The target was a DUF4326 domain-containing protein.

Its sequence: MTTTKPRLLNARKVGRPNGPVYIGRPSEWGNPFEAGRDGTRDEVIDKFEEWFRSDPDRVARARRLLRGKDLLCWCAPKRCHGEVLLRIANEE

The starting antibody Fv: VH: QVQLVQSGAEVKKPGASVKVSCKASGYTFLDYSLNWMRQAPGQGLEWMGWIMTRNRFPTYADKFQGRVTFTLDTSISTAYMELSRLRSDDTAVYYCAREDLVGNAPIPINIWGQGTLVTVSS VL: DVVMTQSPLSLPVTLGQPASISCRSSQSLLDDDGYTMLHWYLQKPGQSPQLLIYEISNRLSGVPDRFSGSGSGTDFTLKISRVEAEDVGVYYCMQDGGYSGTFGQGTKLEIK

Structure prediction before any mutation:
């Protein structure tokens, strides 16, 4: 058995398996900021990171629940809020 | 059993406000969002918005922006929808609803409250 | 935001015959990630709506295989291969791909 780095998986490619944690809306991990209404795609990801990191309890919860786990989204390999969550959950 | 139980029917005058409650049971309240819909008599469904419960982050449909407020009392697993400056065309059955799951991922709304009739008449 | 338009609004059908309901969106429902969040509900008389089909064509567990969904972009269809008495009610298409969910106006299916 080999340990692999946590990945961002696309539900269109892998379906909805029980192992990865779903991070899209309407889950608590979803990006509340919408491209178009709230800015460009890059801007809403930046807003997501700022908002997410502004609450230490939210960050602590992500480290506890998401650390070391593959994340399931609709957006990979395109840049999305899932990259922010992977960093937050797995950083020191 | 996952269940959403709403408050009882209300009769209001134009210009008043109404606050509908939605009590959740059978699941971890903060792990799921809640949506609010309404249905005027003989008419179709209308989405009013939703709230990320743990984050207390509401999103309101444009039509209701400025008149509707979603709040939570997490100590009793209860969500509230308040609609202000009521008009006669706000007469409807109001529903709260939650997403369902396949595996670890949500599918669309499939867990509904029983509905709350709000009648606005002078 | 996204307007969902159904046709027909009233659909009388003879038992055992097929039925087809159209749903059109005011803009493509194909999201930036190539996914389409288009769903079909049935509201039987006196009941809350129930999900039949999610994400265009996936039947929810327990939904009979006489129900099928198809479409792409802005045009979607729900088909019932052989209408049964229990199929009576109002059918709604719904999109929730943005932060604003939207229902169609509904199609009332009746047995004539």
């Amino acid at each position: 058995m080999t340990t692999t780095k946590p990945r961002l998986l696309n539900a269109r490619k892998v379906g909805r398996p029980n192992g990865p944690v779903y991070i899209g809306r309407p889950s608590e991990w979803g990006n509340p900021f919408e491209a178009g209404r709230d800015g460009t795609r890059d801007e809403v990801i930046d807003k997501f990171e700022e908002w997410f990191r502004s609450d230490p309890d939210r960050v602590a919860r992500a480290r506890r629940l998401l650390r070391g786990k593959d994340l399931l989204c609709w957006c990979a390999p395109k840049r999305c809020h899932g990259e922010v969550l992977l960093r937050i959950a797995n950083e020191e | 059993q996952v269940q959403l139980v709403q408050s009882g029917a209300e009769v209001k005058k134009p210009g008043a406000s109404v606050k509908v409650s939605c009590k959740a049971s059978g699941y971890t309240f903060l792990d799921y969002s809640l949506n609010w819909m309404r249905q005027a008599p003989g008419q179709g469904l209308e989405w009013m918005g939703w709230i990320m419960t743990r984050n207390r982050f509401p999103t309101y449909a444009d039509k209701f922006q400025g008149r509707v407020t979603f709040t939570l009392d997490t100590s009793i697993s209860t969500a509230y929808m308040e609609l202000s400056r009521l008009r006669s065309d706000d007469t409807a059955v109001y529903y709260c609803a939650r997403e369902d799951l396949v595996g670890n991922a949500p599918i669309p709304i499939n867990i509904w409250g029983q509905g709350t009739l709000v009648t606005v008449s002078s | 935001d996204v307007v969902m338009t159904q046709s027909p609004l009233s659909l009388p059908v003879t038992l055992g015959q097929p039925a087809s309901i159209s749903c059109r969106s005011s803009q493509s429902l194909l999201d930036d990630d190539g996914y389409t969040m288009l769903h079909w509900y049935l509201q039987k008389p006196g009941q809350s709506p129930q999900l039949l089909i999610y994400e265009i064509s996936n039947r929810l567990s327990g939904v009979p295989d006489r129900f099928s969904g198809s479409g792409s972009g802005t045009d979607f269809t729900l088909k019932i291969s052989r209408v049964e008495a229990e199929d009576v009610g109002v059918y709604y298409c719904m999109q929730d791909g943005g932060y604003s969910g939207t229902f169609g106006q509904g199609t009332k299916l009746e047995i004539k």

All structures and binding effects here were predicted from computer models, not measured.

## Trial 1

Introduced into this binder, heavy-chain N104L (numbering runs sequentially along each chain) was predicted to be neutral for binding, so the starting design remained our baseline. In CDR-H3, Asn104 had rested against target Asn18 and hydrogen-bonded to the Pro20 backbone. Leucine lay against target Arg16 and Leu72 instead, perhaps repaying the lost bond with nonpolar contact.

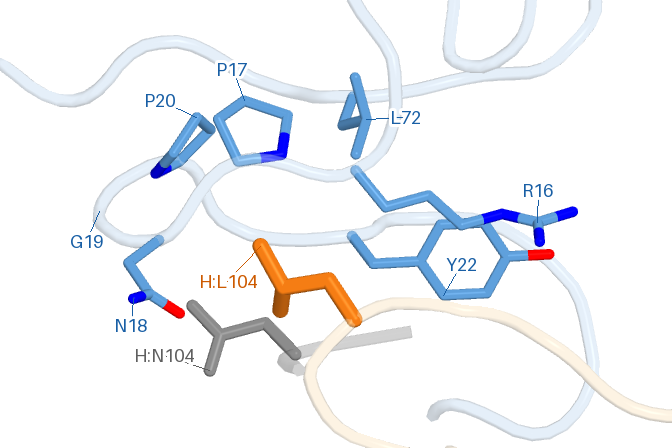
Heavy-chain N104L near target Arg16, Asn18, Pro20 and Leu72, with the old side chain gray, the new one orange and the target blue. Only one of the repeated predictions is pictured each time, with dashes for its possible hydrogen bonds; the text goes by what most predictions agree on, which may be fewer bonds.

## Trial 2

In the heavy-chain R54E variant, predicted recognition of the target was far poorer. Arg54, in CDR-H2, had formed a salt bridge with target Glu28 while lying against target Arg61, despite their like charges. The variant could not be placed reliably. Glutamate might have suited Arg61, but replacing attraction to Glu28 with repulsion probably mattered more.

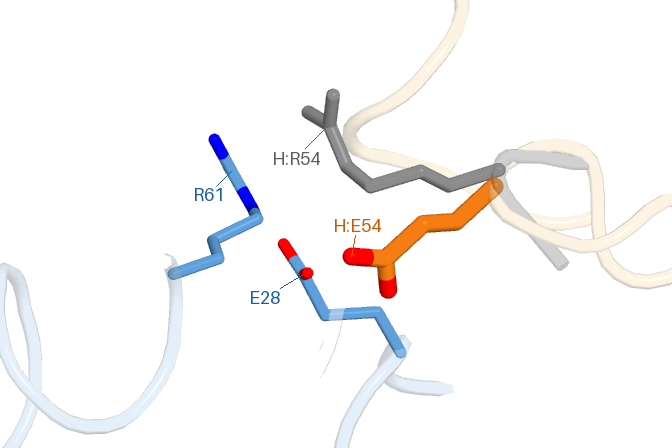
Heavy-chain R54E laid onto the earlier pose, beside target Glu28 and Arg61.

## Trial 3

In terms of modelled binding, heavy-chain F57I was a large step backward from the baseline. The CDR-H2 phenylalanine had covered a hydrophobic patch made of target Pro32, Phe33 and Trp51. Isoleucine gave no dependable complex, suggesting that a branched hydrophobic side chain could not stand in for a broad, flat ring.

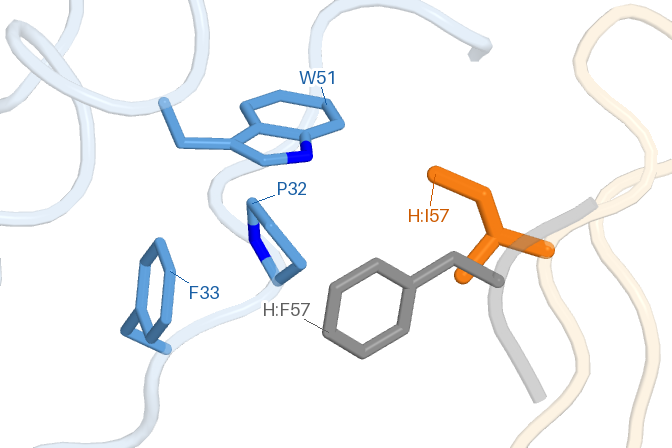
Heavy-chain F57I with target Pro32, Phe33 and Trp51.

## Trial 4

For heavy-chain A105I, the computed consequence was a large gain in complex formation, and this became the baseline. Ala105, in CDR-H3, had touched target Arg16 and Tyr22. Isoleucine kept only Arg16 in this model, while heavy-chain Asp62 gained a salt bridge to target Arg37. The larger side chain may have buried more of Arg16's hydrocarbon stem, though the contacts alone did not explain so large a gain.

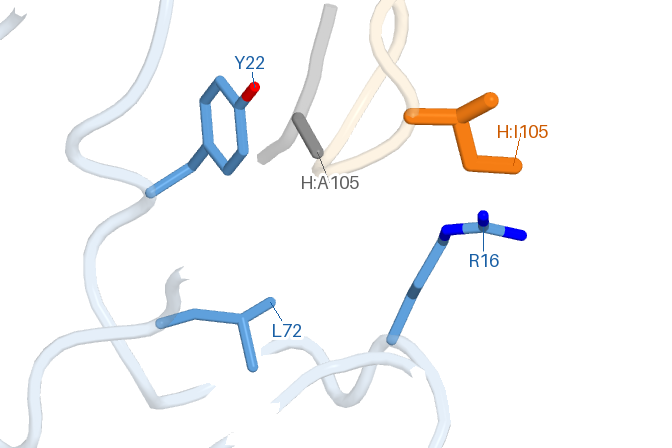
Heavy-chain A105I with target Arg16, Tyr22 and Leu72.

## Trial 5

Introduced together, heavy-chain L30K/N55Y/L101F were a major setback for predicted binding. Positions 30 and 101 had no consistent hold on the target before or after. In CDR-H2, Tyr55 still touched target Trp51 but exchanged asparagine's hydrogen bond to target Arg58 for simple packing. The heavy-chain Asp62 bridge to target Arg37 also disappeared. Those polar losses may have mattered, but we could not blame any one substitution.

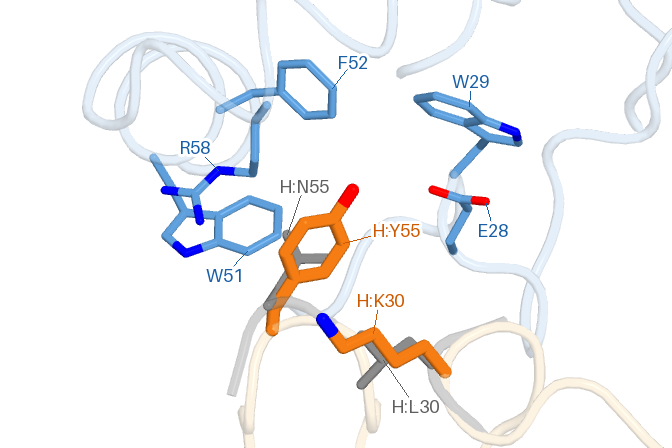
Heavy-chain L30K/N55Y with target Glu28, Trp51 and Arg58.

## Trial 6

With heavy-chain F57L, modelled recognition was much poorer. Where phenylalanine had nestled against target Pro32, Phe33 and Trp51, leucine yielded no trustworthy arrangement. It branches farther from the backbone than isoleucine does, so the likelier problem for both was the missing ring.

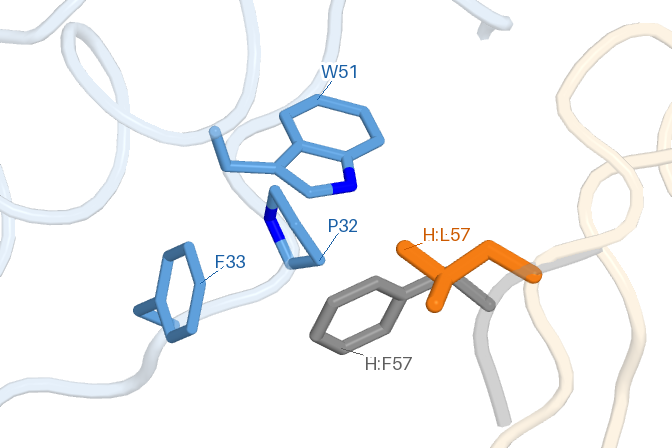
Heavy-chain F57L beside target Pro32, Phe33 and Trp51.

## Trial 7

Heavy-chain F57V fell far behind the baseline in predicted binding, and again the complex was unresolved. Valine is shorter still and presumably could not span target Pro32, Phe33 and Trp51. Proline and aromatic residues both stack well against aromatic faces, which none of these replacements offered.

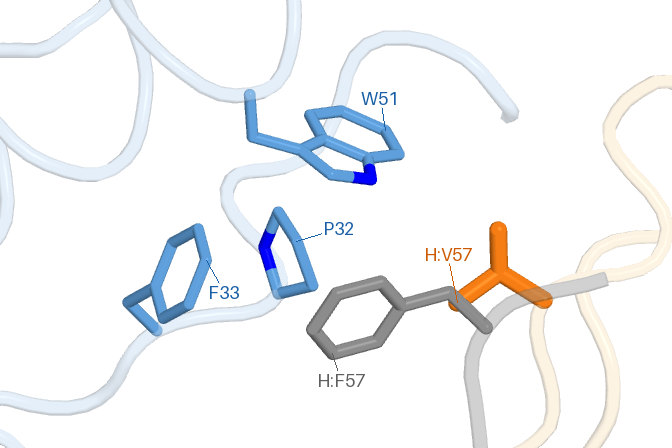
Heavy-chain F57V facing target Pro32, Phe33 and Trp51.

## Trial 8

Heavy-chain E99F made essentially no difference to computed complex formation and was not kept. Glutamate and phenylalanine at this CDR-H3 position both leaned on target Pro26. With no salt bridge to the target at stake, the contact apparently did not depend on charge.

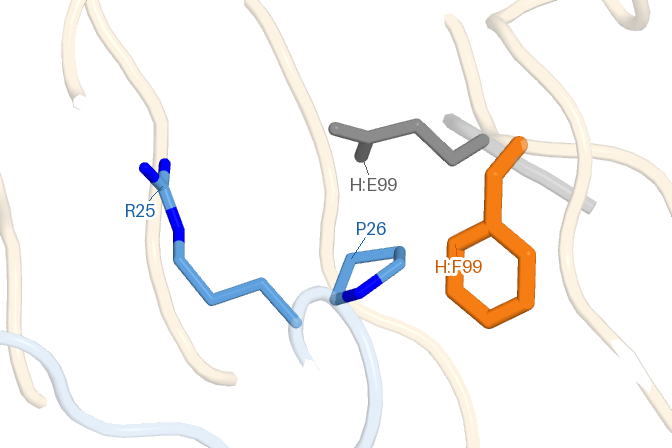
Heavy-chain E99F with target Arg25 and Pro26.

## Trial 9

Introduced into the baseline, light-chain M37F improved predicted binding and was carried forward. Neither side chain at this CDR-L1 position touched the target steadily. Meanwhile, heavy-chain Arg54 lost its packing against target Glu28, and light-chain Asp32 lost a backbone hydrogen bond to target Lys78. These changes did not explain the gain, although the rigid ring might have steadied its loop.

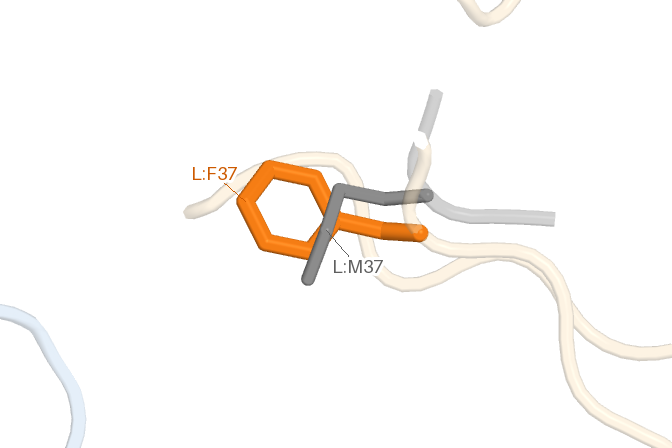
Light-chain M37F, with no target residue close enough to draw.

## Trial 10

In the variant combining heavy-chain N55G/P106S with light-chain Y99H, predicted recognition was far poorer. Heavy-chain Asn55 had hydrogen-bonded to target Arg58 and the Glu28 backbone, and heavy-chain Pro106 had sat against target Tyr22 and Pro26. Light-chain Tyr99, in CDR-L3, had lain along target Asn31 through Glu34, bonding to that loop's backbone. No convincing complex emerged. Smaller side chains and looser loops could both have contributed, but the substitutions were not tested separately.

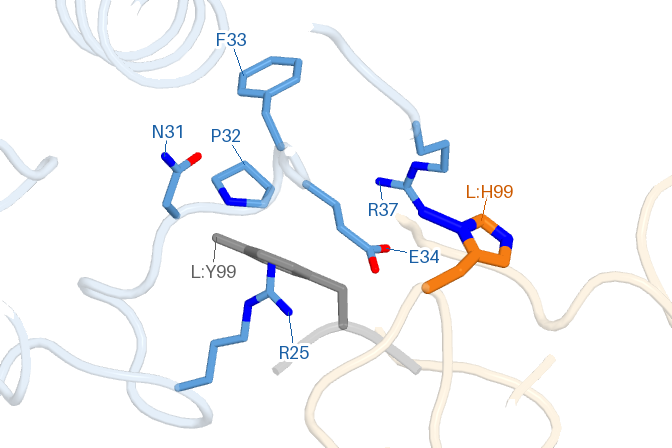
Light-chain Y99H with target Asn31, Pro32, Phe33 and Glu34.

## Trial 11

For modelled binding, heavy-chain V102Y with light-chain D32T/S100E was a large step backward. Light-chain Asp32 had been salt-bridged to target Lys78, whereas heavy-chain Val102 only grazed target Arg16 and light-chain Ser100 had no regular partner. The variant's placement was uncertain. Removing the charge that paired with Lys78 was one possible cause, as were the added bulk and the new acid.

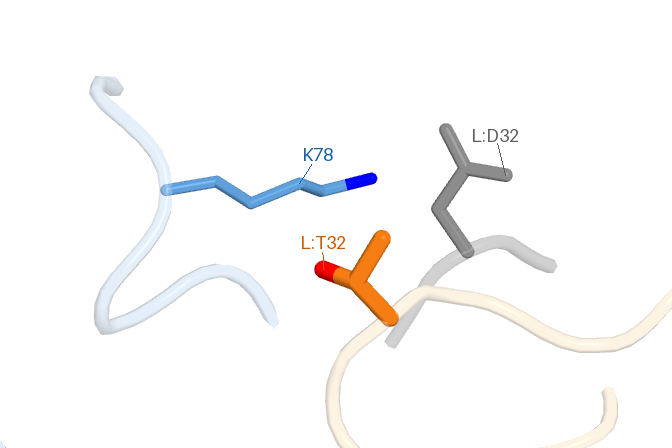
Light-chain D32T beside target Lys78.

## Trial 12

The computed consequence of heavy-chain S33G was a large loss in complex formation. Here the contacts offered no explanation: serine and glycine in CDR-H1 both merely brushed target Pro26, and heavy-chain Asn104 even gained a hydrogen bond to the target's Pro17 backbone. Glycine may have made the binder's loop too flexible.

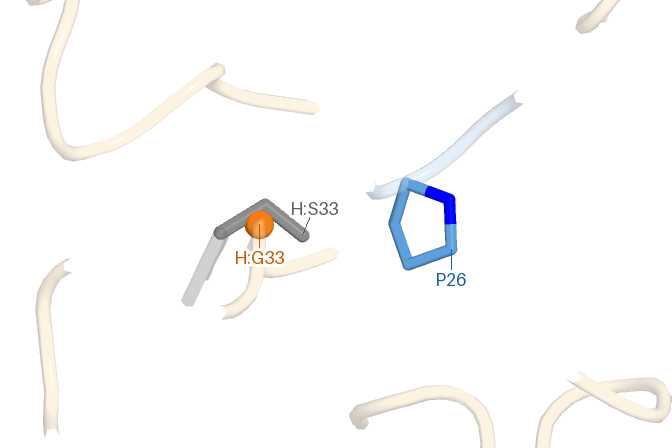
Heavy-chain S33G near target Pro26.

## Trial 13

Placed in this binder, light-chain G34Y was predicted to be neutral, and the baseline stood. The CDR-L1 glycine had hydrogen-bonded through its backbone to target Arg12. Tyrosine lost that bond and just reached target Ala35, while light-chain Asp33 gained packing against target Arg41. The changes seemed to cancel out.

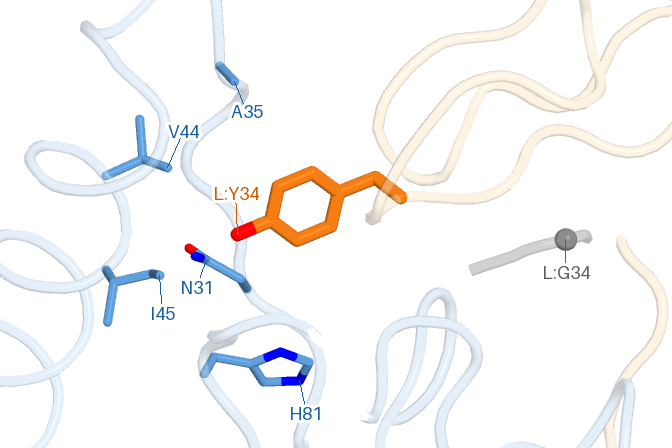
Light-chain G34Y near target Asn31, Ala35 and Val44, with the old binder laid onto the new pose.

## Trial 14

With heavy-chain N55H and light-chain G98Y/S100R, predicted recognition was better, and all three entered the baseline. Heavy-chain His55 preserved the contact with target Trp51 and the hydrogen bond to the Glu28 backbone, and now packed against target Arg58 instead of bonding to it. In CDR-L3, Tyr98 gave up glycine's backbone bond to target Arg25. Light-chain Arg100, unlike serine, reached target Glu34 and formed a salt bridge, despite the nearby positive charge of target Arg37.

Salt bridges also appeared from heavy-chain Asp31 to target Arg61 and from light-chain Asp1 to target Arg37. Better charge pairing plausibly helped, but the credit belonged to the combination.

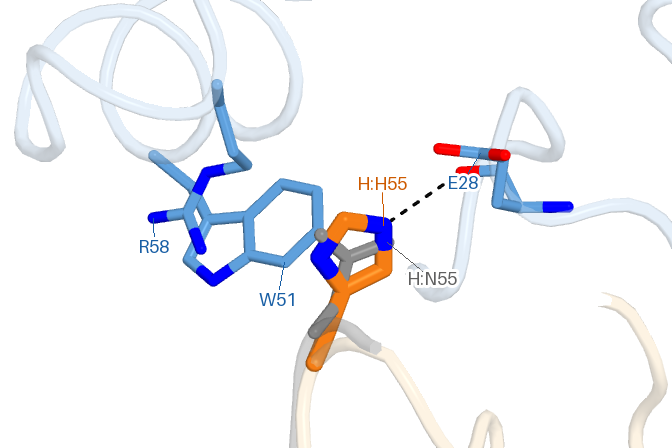
Heavy-chain N55H with target Glu28, Trp51 and Arg58.

## Trial 15

In terms of expected binding, heavy-chain R54W/I105E with light-chain Y99Q fell far below the baseline. Heavy-chain Trp54 lay against target Asp57, Arg58 and Arg61, without arginine's bridge to Glu28. Heavy-chain Glu105 gained a salt bridge to target Arg16 but let go of Tyr22 and Leu72. Light-chain Gln99 made a backbone hydrogen bond to target Glu34 in place of tyrosine's broad packing.

The binder also shifted, and heavy-chain Trp50 and Pro106 came away from target Pro26. The new contacts apparently could not repay these combined losses.

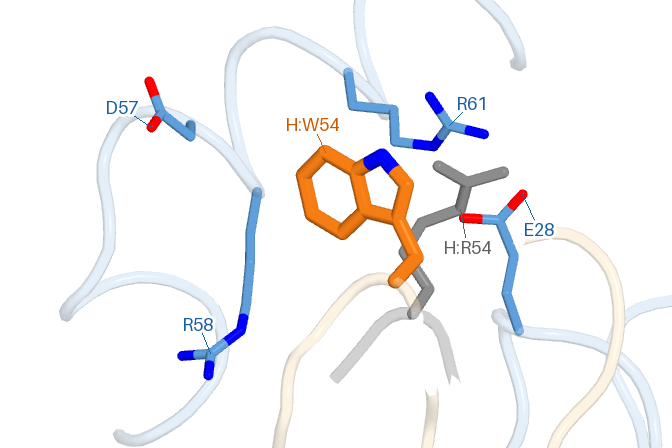
Heavy-chain R54W with target Glu28, Asp57, Arg58 and Arg61.

## Trial 16

Heavy-chain R54Q with light-chain Y35W/R100K brought a large predicted loss in complex formation, leaving no reliable structure to inspect. Neutral glutamine could not reproduce arginine's salt bridge to target Glu28. Tryptophan might have crowded target Trp74, where light-chain Tyr35 had rested, and lysine might have met target Glu34 less well than arginine. Losing heavy-chain Arg54 fitted the earlier pattern, but its share here was unknown.

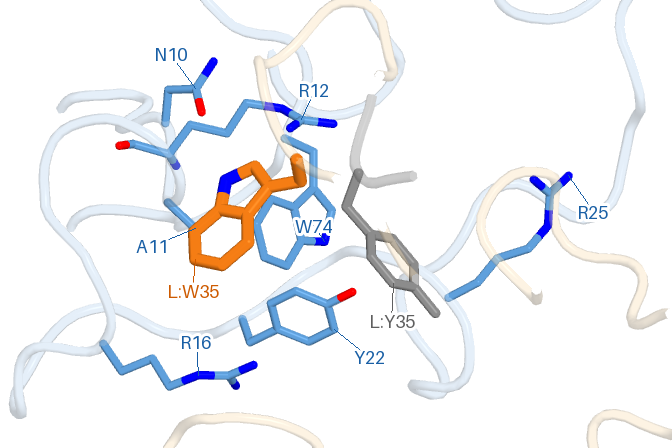
Light-chain Y35W laid onto the earlier pose, near target Arg12, Arg25 and Trp74.

## Trial 17

Introduced on its own, heavy-chain M52N was a severe setback for predicted binding. The CDR-H2 methionine had fitted against target Glu28 and Pro32, and the variant found no clear binding orientation. Short, polar asparagine was probably a poor replacement for that flexible, nonpolar side chain.

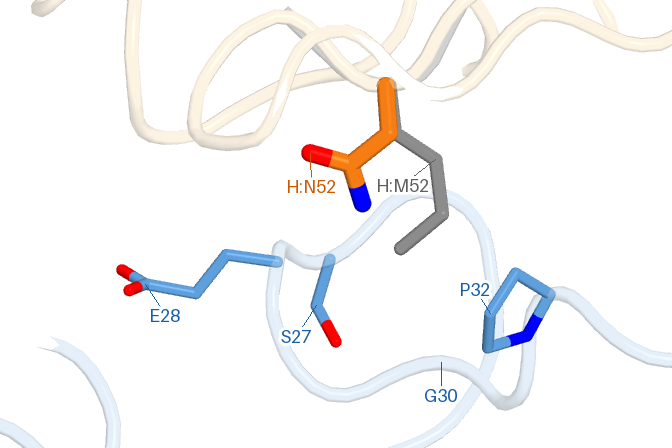
Heavy-chain M52N with target Ser27, Glu28, Gly30 and Pro32.

## The resulting design

The best design came from trial 14 and carried heavy-chain N55H/A105I with light-chain M37F/G98Y/S100R. Its interface was modelled with confidence, and its predicted binding was far better than that of the start.

Its sequences: VH: QVQLVQSGAEVKKPGASVKVSCKASGYTFLDYSLNWMRQAPGQGLEWMGWIMTRHRFPTYADKFQGRVTFTLDTSISTAYMELSRLRSDDTAVYYCAREDLVGNIPIPINIWGQGTLVTVSS VL: DVVMTQSPLSLPVTLGQPASISCRSSQSLLDDDGYTFLHWYLQKPGQSPQLLIYEISNRLSGVPDRFSGSGSGTDFTLKISRVEAEDVGVYYCMQDGYYRGTFGQGTKLEIK

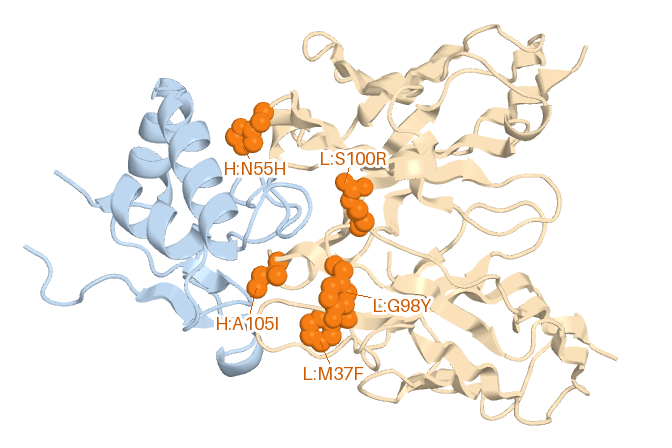
The whole final complex, with the target pale blue, the binder pale orange and side chains differing from the start as orange spheres.

So what did this target want from a binder? The predictions most clearly favored a CDR-H2 matched to target Glu28, Pro32, Phe33 and Trp51: a long nonpolar side chain at heavy-chain 52, arginine at 54 and an aromatic ring at 57. In CDR-H3, they preferred isoleucine to alanine at 105, which in the final model lay against target Arg16, Tyr22 and Leu72. They also favored light-chain Phe37, which ended up against target Trp74.

Support for other positions came only from combined substitutions. It pointed to hydrogen-bonding histidine or asparagine at heavy-chain 55, proline at heavy-chain 106, tyrosines at light-chain 35 and 99, and light-chain Arg100 opposite target Glu34. Around these, acidic binder residues paired with the target's arginines and Lys78.

Heavy-chain 99 and 104 and light-chain 34 each tolerated the replacement tried. What the predictions argued against, all in the heavy chain, was a branched aliphatic residue at 57, an acid at 54, a short polar residue at 52 and glycine at 33.